Q: The target is a MarR family transcriptional regulator from Oxalobacteraceae: MASPKKSVKTVSVEATTLYMLAAAHHGVRTQIEAALKQFDLTPIQYTVLSVIEHKPGLSSAALARRFYVSPQNMGQLLTLLEQRGLLTRAENPENRRLLIVNLTEEGRSIQALGAIQMQAVERAALKNVPADSIDAFRDTLSIVVNTLRS

The starting binder is a nanobody: QVQLVESGGGSVQAGGSLRLSCVASGDISRNYILGWFRQAPGKEREGVAALLVRLGKTYYADSVKGRFTVSLDNAKNTVYLQMNSLKPEDTALYYCAALDVSEPTASNGDDFLYWGQGTQVTVSA

Co-folded model of the target and the binder:
Amino acid sequence: MASPKKSVKTVSVEATTLYMLAAAHHGVRTQIEAALKQFDLTPIQYTVLSVIEHKPGLSSAALARRFYVSPQNMGQLLTLLEQRGLLTRAENPENRRLLIVNLTEEGRSIQALGAIQMQAVERAALKNVPADSIDAFRDTLSIVVNTLRS
Amino acid sequence: QVQLVESGGGSVQAGGSLRLSCVASGDISRNYILGWFRQAPGKEREGVAALLVRLGKTYYADSVKGRFTVSLDNAKNTVYLQMNSLKPEDTALYYCAALDVSEPTASNGDDFLYWGQGTQVTVSA
Repeated sequence: MASPKKSVKTVSVEATTLYMLAAAHHGVRTQIEAALKQFDLTPIQYTVLSVIEHKPGLSSAALARRFYVSPQNMGQLLTLLEQRGLLTRAENPENRRLLIVNLTEEGRSIQALGAIQMQAVERAALKNVPADSIDAFRDTLSIVVNTLRS
Repeated sequence: QVQLVESGGGSVQAGGSLRLSCVASGDISRNYILGWFRQAPGKEREGVAALLVRLGKTYYADSVKGRFTVSLDNAKNTVYLQMNSLKPEDTALYYCAALDVSEPTASNGDDFLYWGQGTQVTVSA
């Protein structure tokens, strides 16, 4: 009986690529959570603020689709951020049934400070990666992400 | 354009206090974040404290929270860093910095645009 070219049924002591991605994600998420604690934000809350700043004019419905959450869950998240004074919602002048989400001055300031923290986390995570390897690494990750998203 | 000049650094024993000053000249608009950074020998520069000028809100790195206080004197256009309960690990060159949140690049996490020359703080055991 010839063995498979790759023994997928045996436990390997070597990490699979999927395990390595999960371990990297866990490590980065832990550092991001620590960095955002001073702002009392979760990673998803910060990411929502960042998207609103970089893509002005998004509705709450568009945000829900972008984050793969229900409109109700996104609405609850936006309500919490609005109650903290970080964003506002207003009618779209071209479609009064849609609410457009914008950051307040404090929201933009926290997003800017958070972006500096995210750059610091990225630099720390990549500090031992050769500089000339970073672009290829990002390209490869993008292919994987796009494959899984479609 | 903003120009920043720090002062108040020096040597102190552990447990002591220092107050750093950063005088800003030029037009500090309501959209500025004023920050304190530090860099110890052989380490990367790290954020210590930030002040949102218009709102008066402050944020601190965990390593200094409860010990350091940032404040602004609008009349003197001066931001302060009060450093209490100093530890040898606080030894570093301290910088004042300014970020205009209205600039398009602020949201991308680009560094602060304006920096002072730095003032040395040395904490002996």

Where do they meet?

A: On a mostly helical surface, where target Phe39, Ile110, Leu113 and Ile116 offer nonpolar contact, and target Glu53, Glu105, Glu106 and Arg123 offer charge. Numbering is sequential along each chain, not an antibody scheme. All structures and changes in binding here are computed, not measured.

Q: What do the CDR3 replacements V101I, S102K, P104Y and N108G do?

A: Together they are predicted to strengthen binding, and become the working design. Ile101 trades a backbone hydrogen bond for packing on target Arg108 and Ser109. Tyr104, unlike proline, reaches target Gln111 and Ala112. Lys102 makes no lasting contact, and Gly108 gives up hydrogen bonds to target His54 and Gln119. The added packing may outweigh those losses.

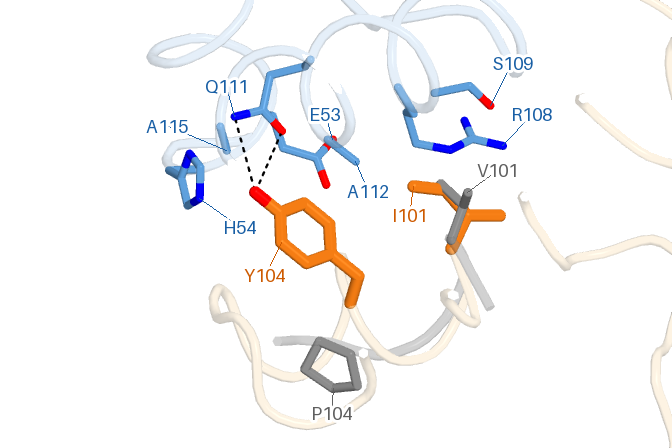
V101I and P104Y near target Arg108, Gln111 and Ala112, with old side chains gray, new ones orange and target residues blue. Throughout, dashed lines are the polar contacts of just the one model drawn; a bond that most other predictions lack is treated as absent in the text.

Q: And Y59R in CDR2 with D110Y in CDR3?

A: The pair is predicted to be severely damaging, leaving no reliable pose. Binder Asp110 has no steady contact to lose, but Tyr59 rests on target Phe39 and Ile110 and hydrogen-bonds to Glu106. Arginine probably suits that nonpolar patch poorly.

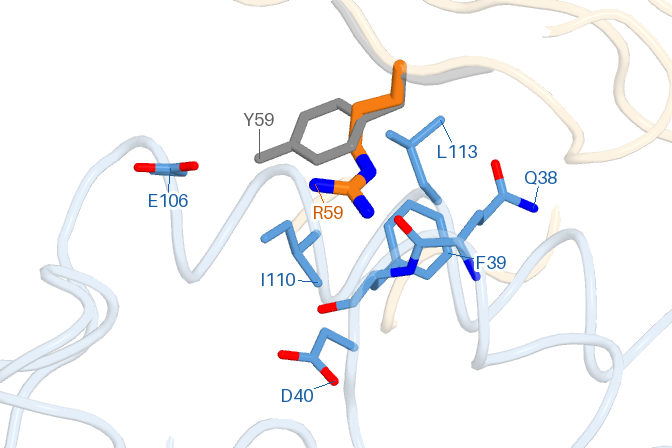
Y59R, overlaid on the earlier pose, near target Phe39 and Ile110.

Q: What about Y59G, Y104W and G108W?

A: They are predicted to weaken binding greatly. No trustworthy pose emerges, so the cause is uncertain: glycine removes the ring lying against target Phe39, while two tryptophans might crowd CDR3.

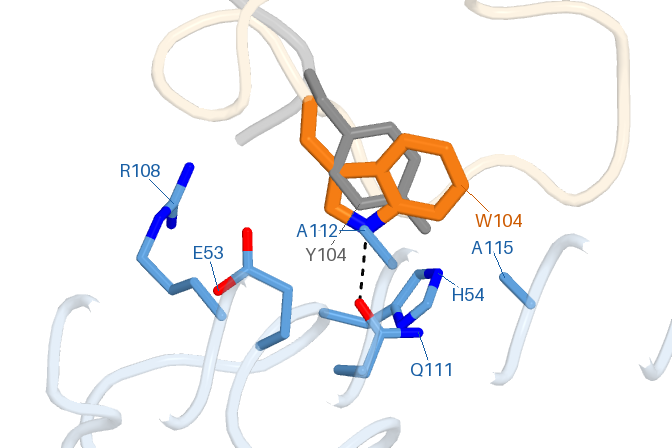
Y104W near target Gln111 and Ala112.

Q: How do R30K, R54F and Y104R, one in each CDR, fare?

A: They are predicted to be tolerated, without gain, and are not kept. Arg104 adds a salt bridge to target Glu53, Phe54 loses one to target Glu105, and Lys30 has no steady partner. The effects may cancel.

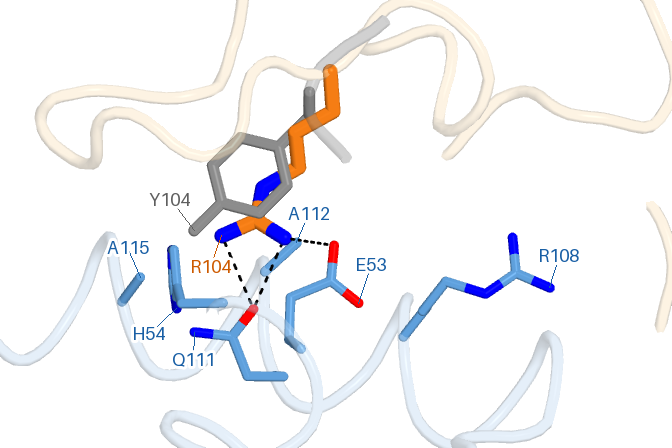
Y104R near target Glu53 and Gln111.

Q: And Y104W alone?

A: This is predicted to be advantageous and joins the working design. Tyrosine's hydrogen bond to target Gln111 gives way to a backbone bond with Arg108, and the larger ring covers target Ala115 as well as Ala112. Those small alanines plausibly leave room for a broad aromatic face.

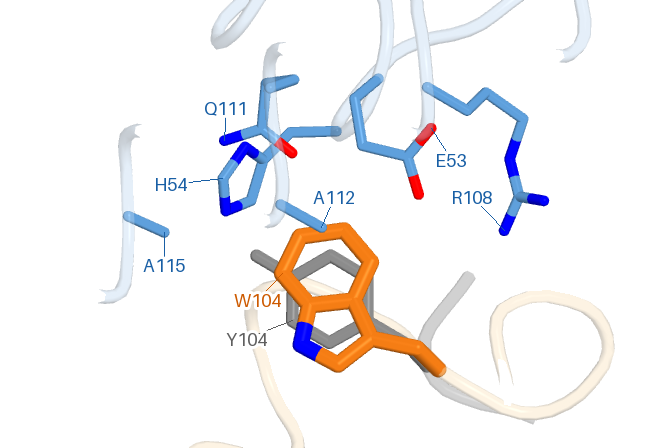
Y104W near target Arg108, Ala112 and Ala115.

Q: What follows from Y59V with A106Y?

A: Binding is predicted to diminish sharply, with no dependable pose. Valine is nonpolar but may be too short to span target Phe39 and Ile110, and tyrosine may not fit where CDR3's Ala106 meets target His54.

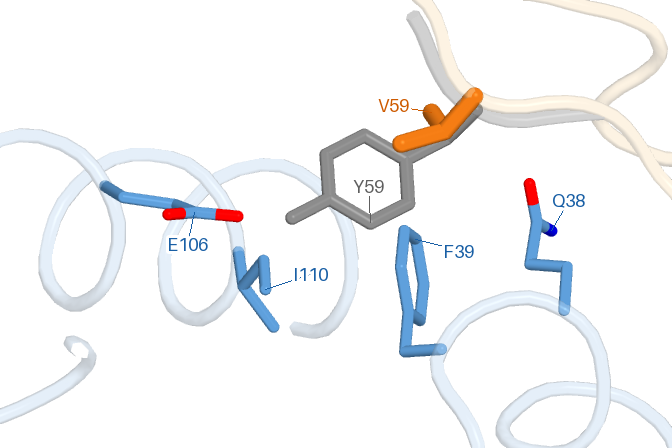
Y59V, overlaid on the earlier pose, near target Phe39 and Ile110.

Q: Suppose CDR2 takes L52I and Y59R?

A: That step is predicted to be very harmful, and the binder cannot be placed reliably. Leu52 ordinarily lies against target Glu106 and Ser109, but suspicion falls on Y59R, which also features in an earlier large loss.

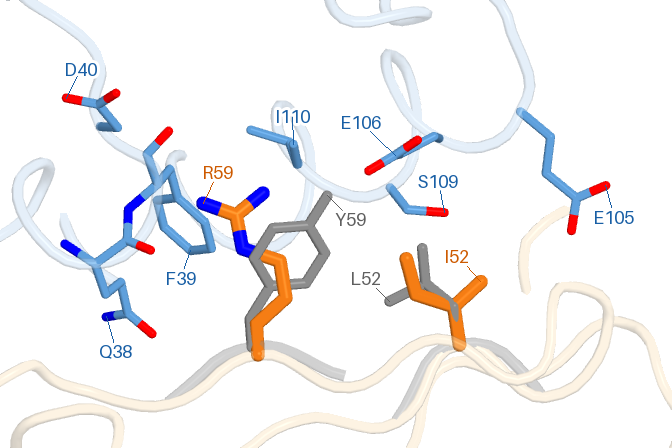
L52I and Y59R, overlaid on the earlier pose, near target Phe39, Glu106 and Ser109.

Q: What of I33L in CDR1 with R54G in CDR2?

A: These are predicted to be highly damaging, leaving the pose uncertain. Glycine removes the salt bridge to target Glu105 and may loosen the loop, while leucine reshapes a side chain touching target Ser109 and Leu113. Either could be responsible.

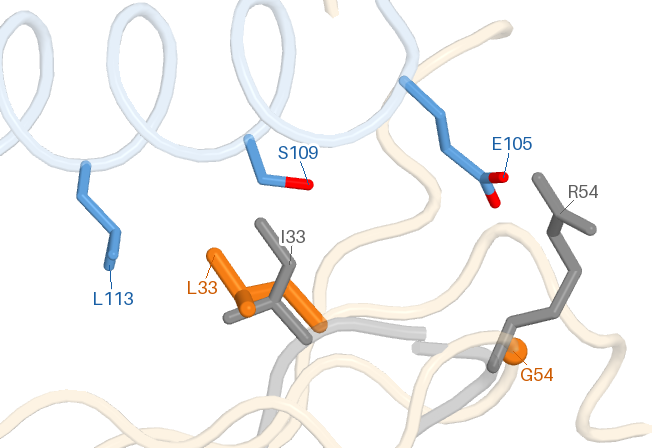
I33L and R54G near target Glu105, Ser109 and Leu113.

Q: And D110P in CDR3?

A: It is predicted to weaken binding. Both side chains only graze the target. Despite new contacts elsewhere, binder Gly47 and Ile101 lose backbone hydrogen bonds to target Gln117 and Arg108, so proline's rigidity may act indirectly.

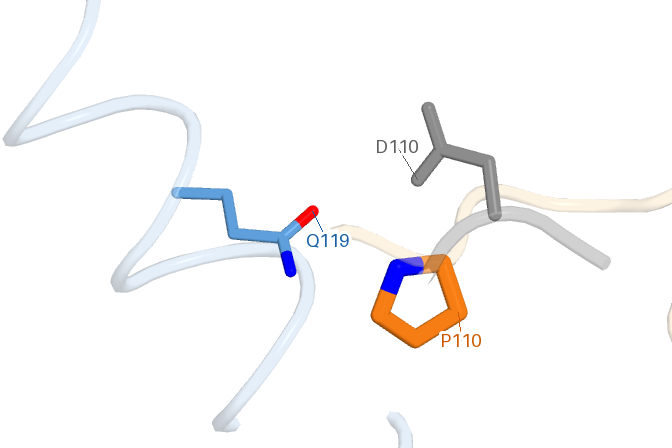
D110P near target Gln119.

Q: What does L52I do by itself?

A: Here it is predicted to be harmful. The side chain keeps target Ser109 and exchanges Glu106 for Leu113. CDR3 gains backbone bonds to target Gln119, but those of binder Gly47 and Ile101 again vanish, perhaps at greater cost.

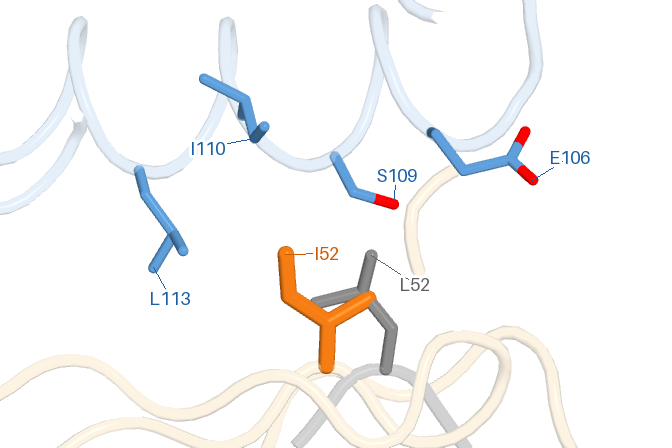
L52I near target Glu106, Ser109 and Leu113.

Q: How about N31D, L55F and T105R, spread across the CDRs?

A: This step is predicted to boost binding and is carried forward. Where threonine merely brushes target Glu53, Arg105 forms a salt bridge, also hydrogen-bonding to target Gln111 and the Arg108 backbone despite the nearby like charge. Phe55 keeps leucine's partners, target Glu105 and Glu106, and Asp31 has no stable contact. Arg105 seems the likeliest contributor, but it is not isolated and the pose shifts.

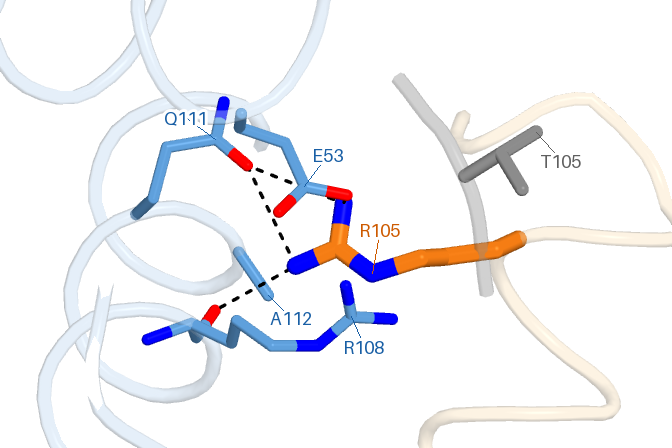
T105R near target Glu53, Arg108 and Gln111.

Q: What happens with F55W, Y59S and G109R?

A: They are predicted to diminish binding drastically, and no credible pose remains. Serine cannot reproduce tyrosine's coverage of target Phe39, Ile110 and Leu113, though extra bulk at binder positions 55 and 109 could also interfere.

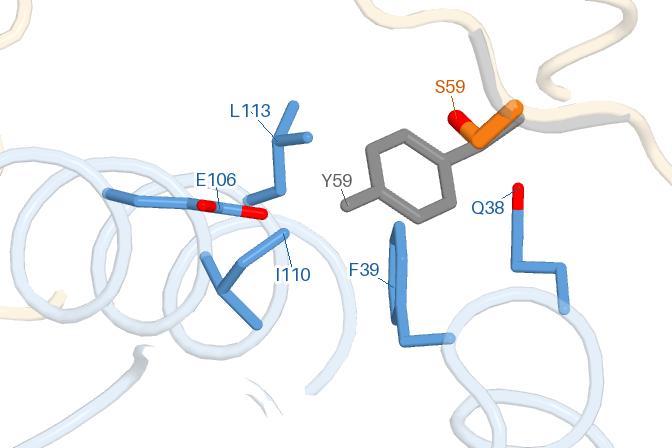
Y59S, overlaid on the earlier pose, near target Phe39, Ile110 and Leu113.

Q: And D110N?

A: It is predicted to be harmless but no improvement, so the working design stands. Both residues only skim target Ile116 and Gln119, which may be why the charge matters little in this pose.

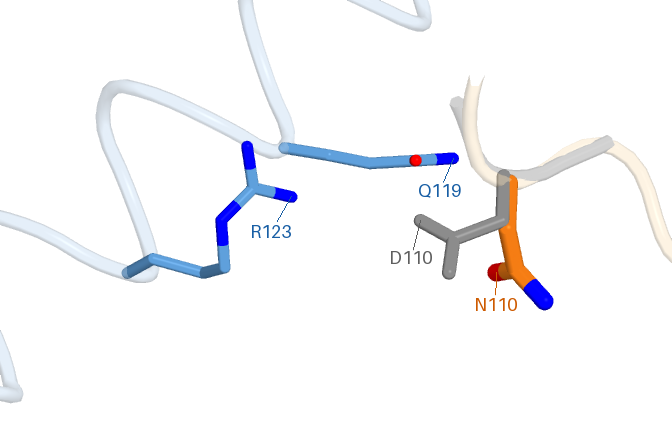
D110N near target Gln119 and Arg123.

Q: What about L52I together with G109S in CDR3?

A: The pair is predicted to be helpful, and both are kept. Ile52 adds target Leu113 to its packing. Binder Ser109 loses glycine's backbone bond to target Gln119, but Asp110 now rests against that glutamine, and Tyr59 reaches target Gln38. Since L52I alone is unfavorable earlier, its effect may depend on the shifted pose, or the serine may supply the gain.

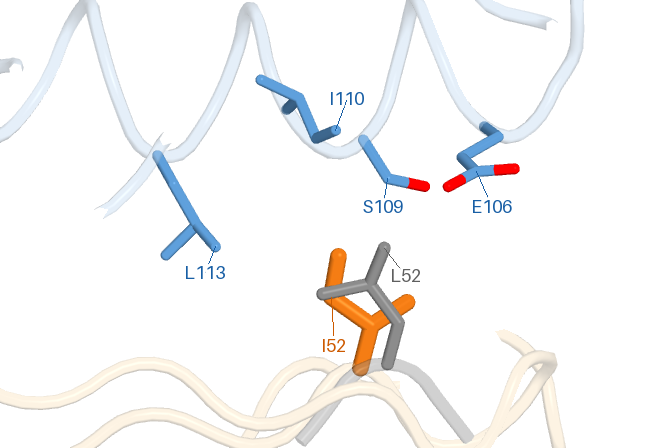
L52I near target Ser109 and Leu113.

Q: How does R105Y in CDR3 compare?

A: It is predicted to be severely harmful. Tyrosine packs and hydrogen-bonds around target Arg108, Gln111 and Ala112, yet cannot form the salt bridge to Glu53. Binder Asp110 also loses its bridge to target Arg123. Charge pairing appears to matter more here than added contact.

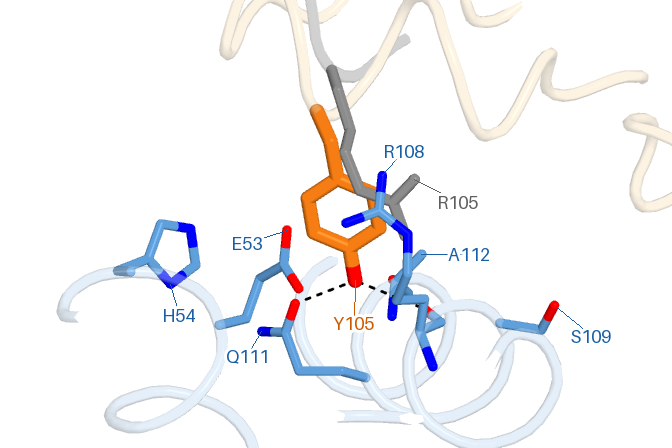
R105Y near target Glu53, Arg108 and Ala112.

Q: And R30K in CDR1 with L99M and D110P in CDR3?

A: Binding is predicted to weaken. Lys30 stays uninvolved, and proline removes the salt bridge to target Arg123. As the pose shifts, Met99 settles on target Ala112 and Ile116, while Trp104 loses both, along with target Ala115. That looks like a poor exchange.

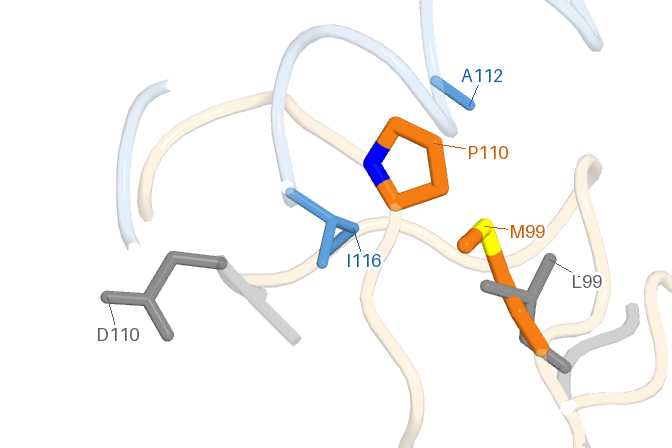
L99M and D110P near target Ala112 and Ile116, with the old binder overlaid on the new pose.

Q: What do L99F, D110Q and D111S, all in CDR3, do?

A: They are predicted to be strongly damaging. Phe99 gains packing on target Ala112 and Ile116, but Trp104 loses the latter, and both aspartate salt bridges to target Arg123 disappear. Neutralizing that pair plausibly explains much of the loss.

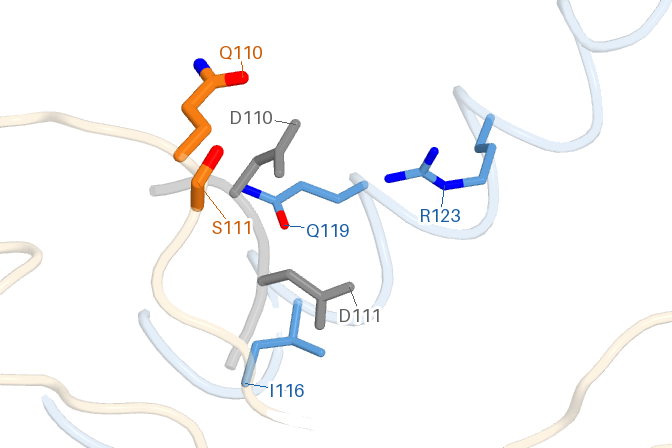
D110Q and D111S near target Gln119 and Arg123.

Q: What about F55D, D110I and D111E?

A: This step is predicted to weaken binding greatly, with no convincing pose. Asp55 would put negative charge beside target Glu105 and Glu106, isoleucine cannot pair with target Arg123, and glutamate keeps its charge but changes its reach. Their effects cannot be separated.

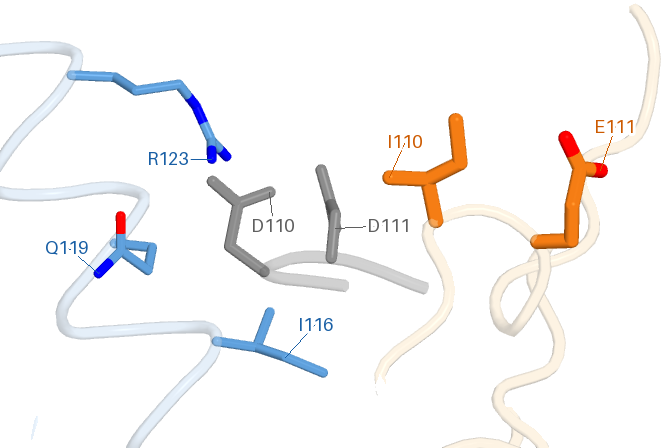
D110I and D111E, overlaid on the earlier pose, near target Gln119 and Arg123.

Q: Which design comes out best overall?

A: The one carrying N31D, L52I, L55F, V101I, S102K, P104W, T105R, N108G and G109S, predicted to bind far better than the start: QVQLVESGGGSVQAGGSLRLSCVASGDISRDYILGWFRQAPGKEREGVAALIVRFGKTYYADSVKGRFTVSLDNAKNTVYLQMNSLKPEDTALYYCAALDIKEWRASGSDDFLYWGQGTQVTVSA

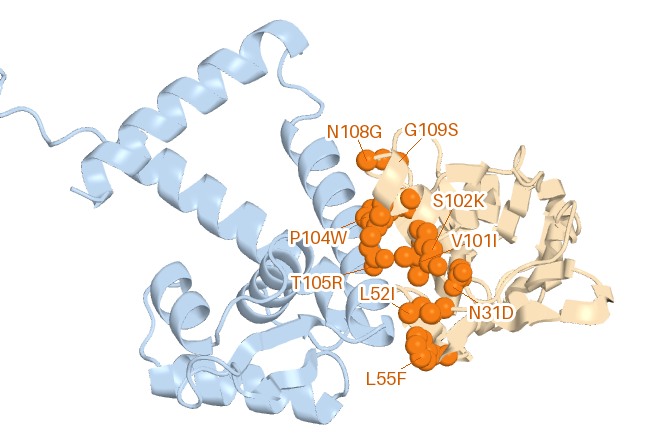
The final complex, with the target pale blue, the binder pale orange and side chains that differ from the start as orange spheres.

Q: So what does this target want from a binder?

A: The predictions favor nonpolar packing flanked by matched charges. Binder Tyr59 covers target Phe39, Ile110 and Leu113, and the broad ring of Trp104 covers target Ala112, Ala115 and Ile116. Binder Ile33, Ile52 and Phe112 add nonpolar contact around target Leu113.

For charge, they favor arginine at binder position 105, facing target Glu53, and aspartates at 110 and 111, facing target Arg123. Binder Lys57 and Asp62 also pair with target Glu106 and Lys37, though neither is varied.

They disfavor tyrosine at 105, proline at 110 and neutralizing both CDR3 aspartates. Every variant lacking Tyr59 fares far worse, and methionine or phenylalanine at 99 coincides with lost Trp104 packing, though always alongside other replacements. Extra contact is not expected to help when it costs an established ring contact or salt bridge.